Designing a minibinder against a bacterial DUF3630 family protein

The starting design is a helical minibinder of 69 residues that rests its second and third helices against the target, a bacterial DUF3630 family protein. All structures and effects on binding described here are computed, not measured.

Target sequence: MISLDFLHGKITYDEFSSLQNLSAEHQLQNLKEDMLQVEYPSGFLLDVGWYPSFDIEGCFQVKIIKDFDWDSPTLSLTSKSIESICSLLDLAQNKINEELKKQNNR

Starting binder sequence: DDEQERTVRKFTSILADNNVPPDIREKGLEILSKYLGGKSFSDLSESQKRSLLKAIRYFSRKNGLSVFQ

In silico complex, binder last:
């Protein structure tokens, strides 16, 4: 189990926290698009998946999406390693907090 | 590819349903317009097709819309 307690947003979808600390080839059938989605204020979404789905040559993609705009993410990070993902999630959450501060500090 | 285009058509059909709240319909149509911009689905790049389908899946789940394959 991977702990997501550091995330402040509302977790609306989570097939990510149950991943094993194993190489991608040993759990490839669990590596797909839409593994973790966490909602934040002002239309920000933290979206995590593995792309291409079920593909050993894929990677995790951690994205910040504003207002359903997957074509122009506010942030897009990749990693093949589960070990680094929590750091990327924290980094992404900090970026969302910065964006929310800009909107509130007019 | 045919399944992807069928998904987009199904989404559009559901948005036209009288039972869909107007604000949800308006937002769903806005999403379609952002990605398609007057083009057909087949004219989109593979990256744009993927992005549109992700937006449709997320929007549909969020609003309880049943988009079947």
């Amino acid at each position: 189990m991977i702990s997501l307690d550091f995330l402040h947003g509302k977790i609306t979808y989570d097939e990510f926290s149950s991943l094993q600390n194993l190489s991608a080839e040993h759990q490839l059938q669990n590596l797909k698009e839409d593994m973790l989605q966490v909602e934040y204020p002002s239309g920000f979404l933290l979206d995590v998946g593995w792309y291409p789905s079920f593909d050993i040559e894929g990677c995790f993609q951690v994205k910040i999406i504003k207002d359903f705009d997957w074509d122009s993410p506010t942030l897009s990070l990749t990693s093949k390693s589960i070990e680094s993902i929590c750091s990327l999630l924290d980094l992404a959450q900090n970026k969302i907090n910065e964006e929310l501060k800009k909107q509130n500090n007019r | 590819d045919d399944e992807q285009e069928r998904t987009v058509r199904k989404f559009t059909s559901i948005l036209a349903d009288n039972n869909v709240p107007p604000d949800i319909r308006e937002k769903g149509l806005e999403i379609l317009s952002k990605y398609l911009g007057g083009k057909s689905f087949s004219d989109l790049s593979e990256s744009q097709k993927r992005s549109l389908l992700k937006a449709i899946r997320y929007f549909s789940r969020k609003n309880g819309l049943s988009v079947f394959q």

Binder helix 2 lies along a target loop containing F68, D69, W70 and D71. Helix 3 touches the same loop and extends across the neighbouring strands, where its lysines and arginines meet the target's acidic E33, D34, E39 and D47. Each variant is made from the running best, initially this design, and compared with it.

1. S47N+R50Q+R57Y is predicted to be strongly damaging. On binder helix 3, R50 forms a salt bridge with target E33, lies against target Y51 and hydrogen-bonds to target Q61, while binder R57 pairs with target D34. Neither replacement holds a steady contact, and N47 loses the serine's faint touch on target D71. Removing positive charge from an acidic surface is a likely cause, though the mutations are not tested separately.

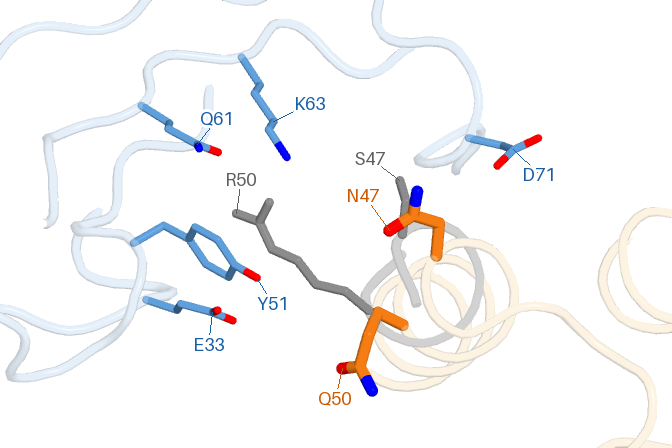
R50Q and S47N near target E33, Y51, Q61 and D71, with old side chains gray, new ones orange and target residues blue. Only one of the repeated predictions is pictured each time, with dashes for its possible hydrogen bonds; the text counts only contacts that most of the models share.

2. K34L+S51V+R61Y scores far below the starting design. The mutations remove polar groups across the interface: binder K34 on helix 2 pairs with target D69, and on helix 3, S51 hydrogen-bonds to the backbone of target W70 and R61 to target Q37. The variant cannot be placed reliably on the target, so what the new side chains do is unknown.

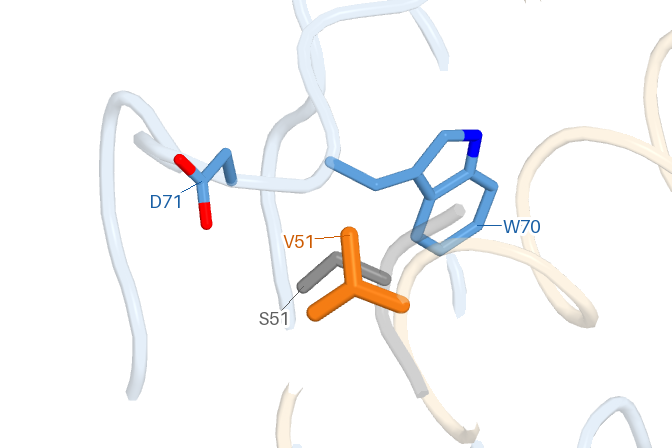
S51V beside target W70 and D71.

3. A55H gives a much poorer predicted binder. The small alanine on helix 3 sits against target W70. Histidine reaches target F68 as well, but helix 2 pays for it: binder K27 and I31 leave that ring, and binder Y35 loses its hydrogen bond to the backbone of target W70. The larger side chain probably crowds the loop away from helix 2.

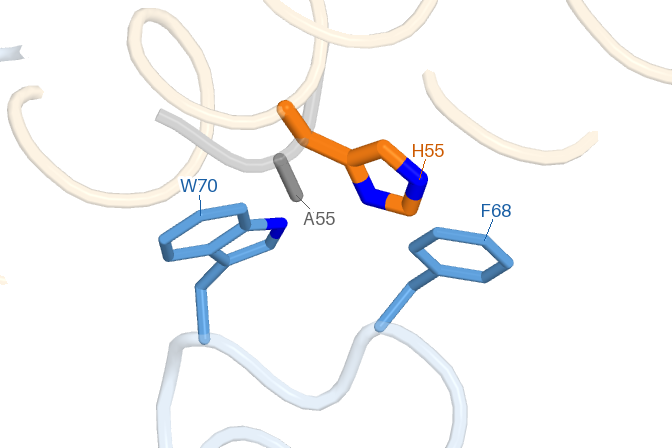
A55H with target F68 and W70.

4. F59L is predicted to be damaging. Both side chains at this helix 3 position touch target F68, but with leucine, binder K27 no longer meets that ring and binder R61 loses its hydrogen bond to target Q37. The branched side chain may alter how the binder settles.

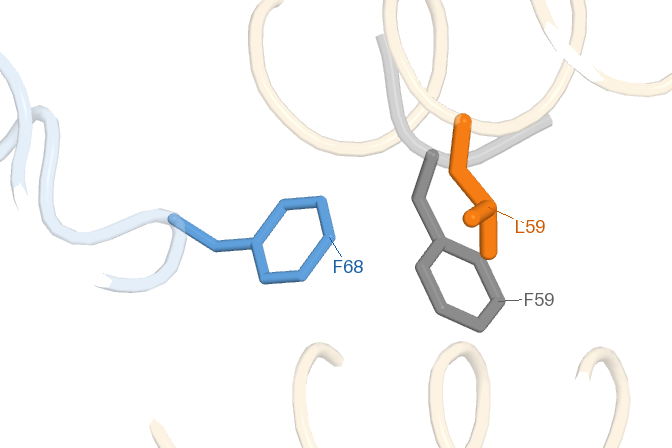
F59L next to target F68.

5. V20L+R50Q scores far below the running best. Binder position 20 is in a loop and has no lasting target contact with either residue. Glutamine at 50 again gives up the contacts with target E33, Y51 and Q61. Binder K54 also loses its salt bridge to target E33, although binder R57 picks one up. R50Q is the likelier cause, but an effect of V20L on the fold cannot be excluded.

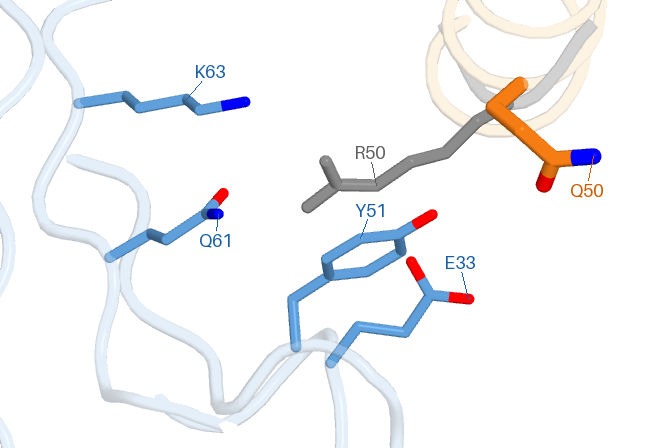
R50Q among target E33, Y51, Q61 and K63.

6. K27F+Q48N+R50L is also a much poorer predicted binder. Leucine preserves the packing against target Y51 but cannot pair with target E33, and binder K54 loses that partner too. On helix 2, F27 does not keep the lysine's contact with target F68, while binder position 48 only grazes target D71 before and after. Taken with variants 1 and 5, this suggests that position 50 needs charge as well as packing, though it is never mutated alone.

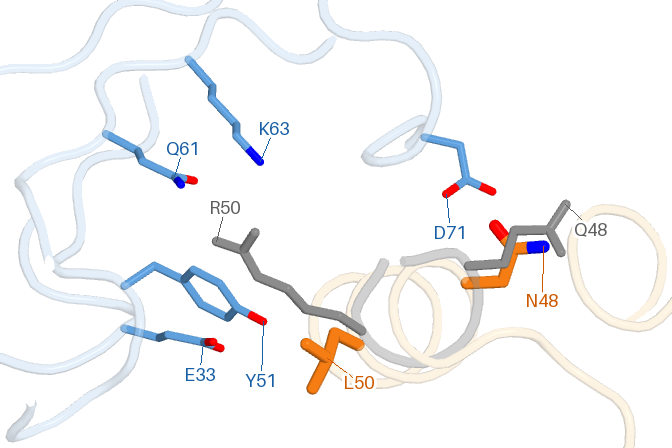
R50L and Q48N with target E33, Y51, Q61 and D71.

7. A55M+Y58F is predicted to be severely damaging, and the starting design remains the running best. Binder Y58 on helix 3 lies among target Q37, E39, L45, F68 and W70 and hydrogen-bonds to the glutamate. Phenylalanine lacks the hydroxyl, and methionine adds bulk where histidine fared badly. Either could matter, but the variant has no dependable modelled placement to show which.

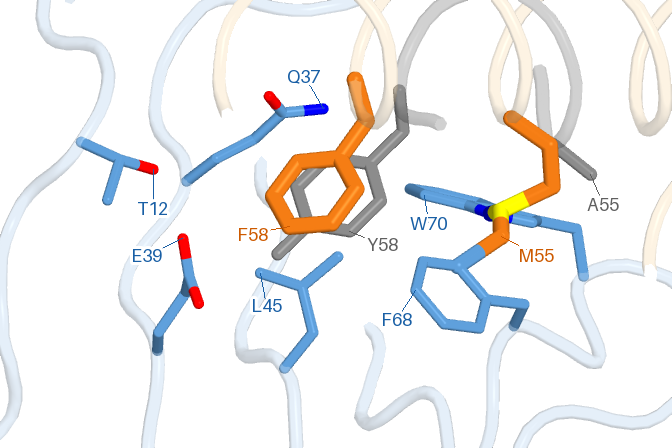
Y58F and A55M amid target Q37, E39, L45, F68 and W70.

8. K34M+S51N is predicted to be advantageous and becomes the running best. Binder M34 gives up the salt bridge to target D69 but still touches that residue and now reaches target F68, a suitable partner for a flexible nonpolar chain. Binder N51 keeps the serine's packing and backbone hydrogen bond with target W70 and adds a hydrogen bond to target D71. Either mutation may account for the gain, and both are carried forward.

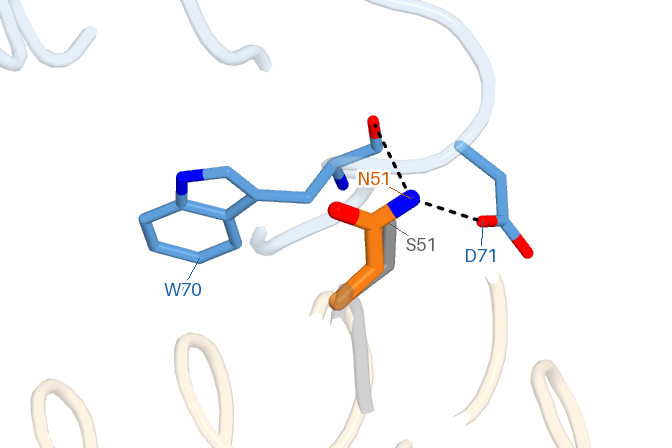
S51N alongside target W70 and D71.

9. Y58Q scores above the running best and is kept. Glutamine retains the tyrosine's packing against target L45 and F68 and its hydrogen bond to target E39, and it now hydrogen-bonds to target W70. A slimmer side chain with an amide tip seems to suit this partly polar site. Elsewhere, binder R61 gains a hydrogen bond to the backbone of target D34, while binder M34, Y35 and R50 lose contacts with target D69, D71 and Q61, respectively.

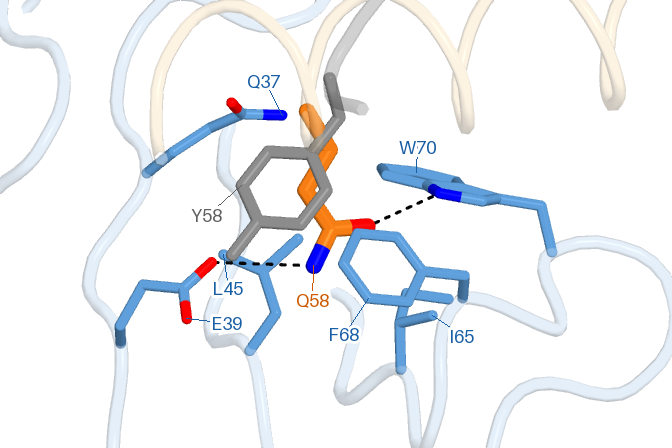
Y58Q surrounded by target Q37, E39, L45, F68 and W70.

10. N51R yields a far poorer predicted binder. Locally the exchange looks attractive, since arginine stays against target W70 and turns the hydrogen bond with target D71 into a salt bridge. However, binder M34 leaves target F68, binder R50 loses its salt bridge to target E33, and binder Q58 loses its hydrogen bond to target E39. Fitting the long side chain apparently disturbs the wider interface.

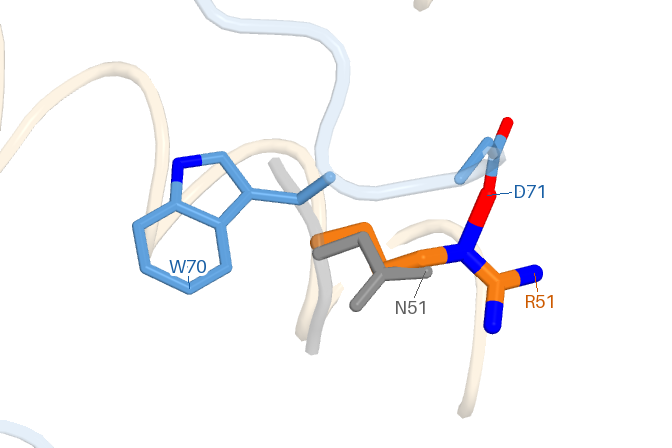
N51R with target W70 and D71.

11. F59N is predicted to be tolerated, scoring about level with the running best, and is not adopted. Asparagine still touches target F68. Binder R61 gains packing against target Q37, while binder M34 and R57 lose theirs against target F68 and D34, respectively. An aromatic ring thus seems dispensable at 59, although the contacts do not explain why asparagine is accepted when leucine, in an earlier background, is not.

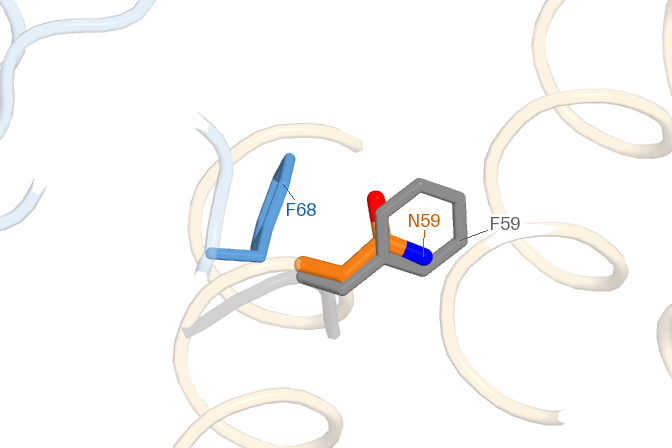
F59N beside target F68.

12. S13A+Q48K+V67P is a better predicted binder, and all three mutations are carried forward. On helix 3, Q48 has no stable target contact in the running best, whereas K48 forms a salt bridge with target D71. Binder positions 13, in helix 1, and 67, in a loop, make no steady contact before or after. The new charge pair is the most plausible source of the gain, though it is not isolated, and the gain comes even as binder Q58 loses its hydrogen bond to target E39. Compared with variant 10, position 48 appears to offer a less disruptive route to the same aspartate.

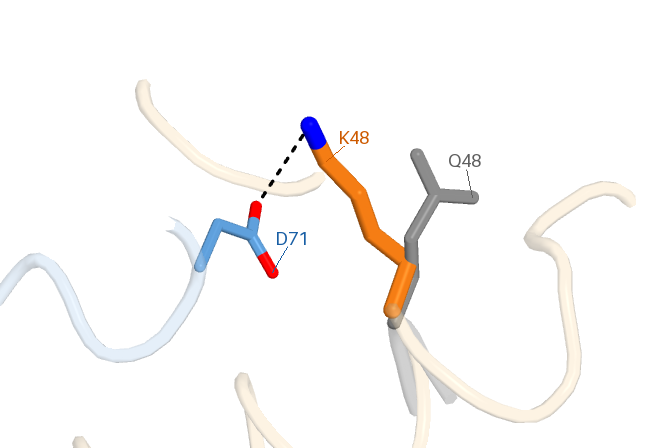
Q48K and target D71.

13. Y35F+R61V+K62G scores far below the new running best. Without its hydroxyl, binder residue 35 cannot hydrogen-bond to the backbone of target F68 and W70. Valine at binder position 61 loses the arginine's packing against target Y13 and its hydrogen bonds to target Q37 and the D34 backbone. Glycine at 62 removes a salt bridge to target E39. Each replacement only brushes the target, and their shares of the loss cannot be separated.

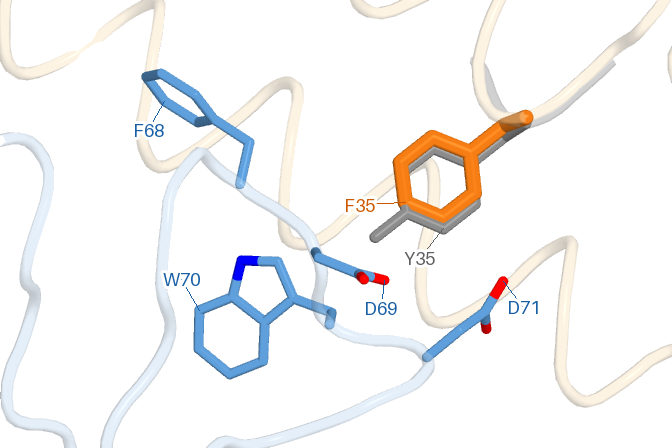
Y35F along target F68, D69, W70 and D71.

14. I31V+M34Y+N51V is predicted to be damaging. Binder V31 still meets target F68, but binder Y34 loses that ring and scarcely reaches target D69. Binder V51 rests against target W70 yet has no side-chain donor for target D71. These losses probably outweigh the return of the hydrogen bond between binder Q58 and target E39.

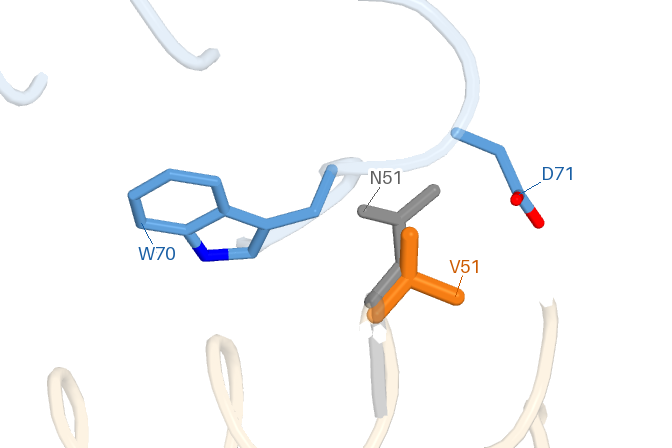
N51V near target W70 and D71.

15. K54R scores about the same as the running best, so the lysine stays. On helix 3, K54 lies against target W70 and forms salt bridges with target E33 and D34. Arginine keeps these and also pairs with target D47, while binder R57 loses its packing against target D34. Either positive side chain seems adequate, and an added salt bridge need not bring a net benefit.

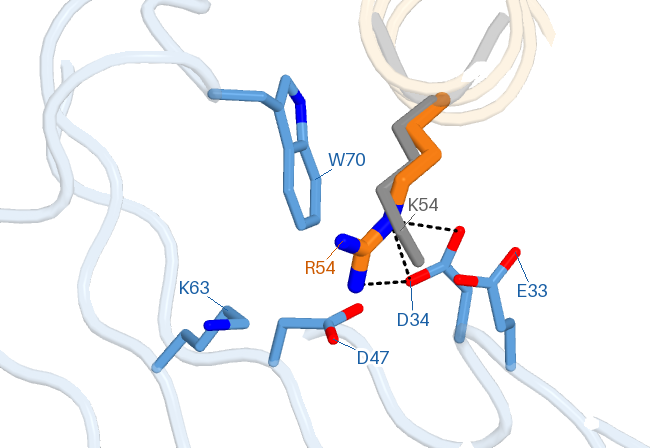
K54R among target E33, D34, D47 and W70.

16. M34V is predicted to be tolerated, with no clear change, and is not kept. The shorter valine loses the methionine's contact with target F68. Binder Q58 regains its hydrogen bond to target E39, and binder R57 loses its salt bridge to target D34. Packing from binder position 34 therefore appears optional, a reason for caution in crediting it for variant 8.

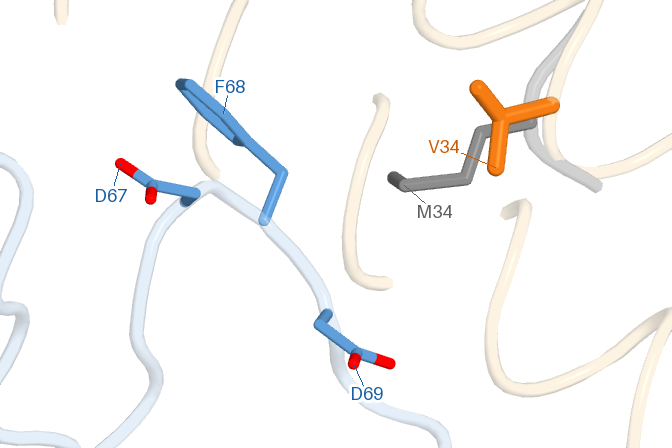
M34V by target D67, F68 and D69.

The best design overall is variant 12, which carries S13A+K34M+Q48K+S51N+Y58Q+V67P. It is a far better predicted binder than the start, and its interface is modelled with confidence.

Final binder sequence: DDEQERTVRKFTAILADNNVPPDIREKGLEILSMYLGGKSFSDLSESKKRNLLKAIRQFSRKNGLSPFQ

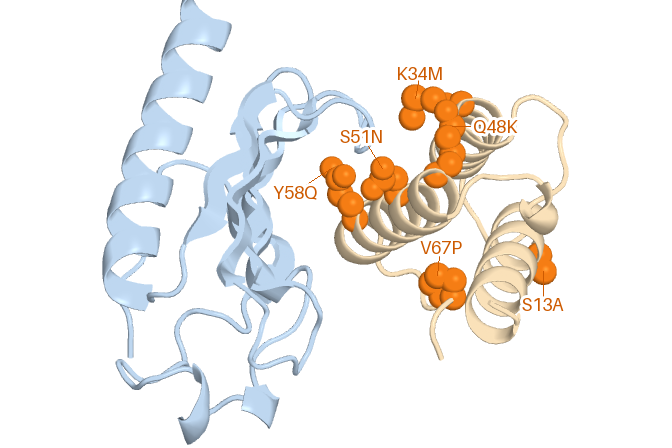
The final complex, with the target pale blue, the binder pale orange and side chains that differ from the start as orange spheres.

The predictions favor a binder that fits closely around target F68 and W70 and offers positive charge to the surrounding acids. Binder K27, I31 and F59 pack against target F68, and the hydroxyl of binder Y35 holds the loop's backbone. Amides suit binder positions 51 and 58, where asparagine hydrogen-bonds to target D71 and glutamine to target W70.

Along helix 3, the favored pattern is K48 facing target D71, R50 facing target E33, lysine or arginine at 54 reaching target E33 and D34, R57 facing target D34, and K62 facing target E39. Binder R61 adds packing against target Y13 and a hydrogen bond to target Q37. Much of the support for this pattern comes from combined mutations, so individual contributions remain uncertain.

There is some freedom at binder position 34, which accepts methionine or valine, and at 59, which accepts phenylalanine or asparagine, although leucine scores lower. The predictions argue against adding bulk at 55, placing arginine at 51, or stripping the charged and hydrogen-bonding groups from positions 35, 50, 51, 57, 61 and 62.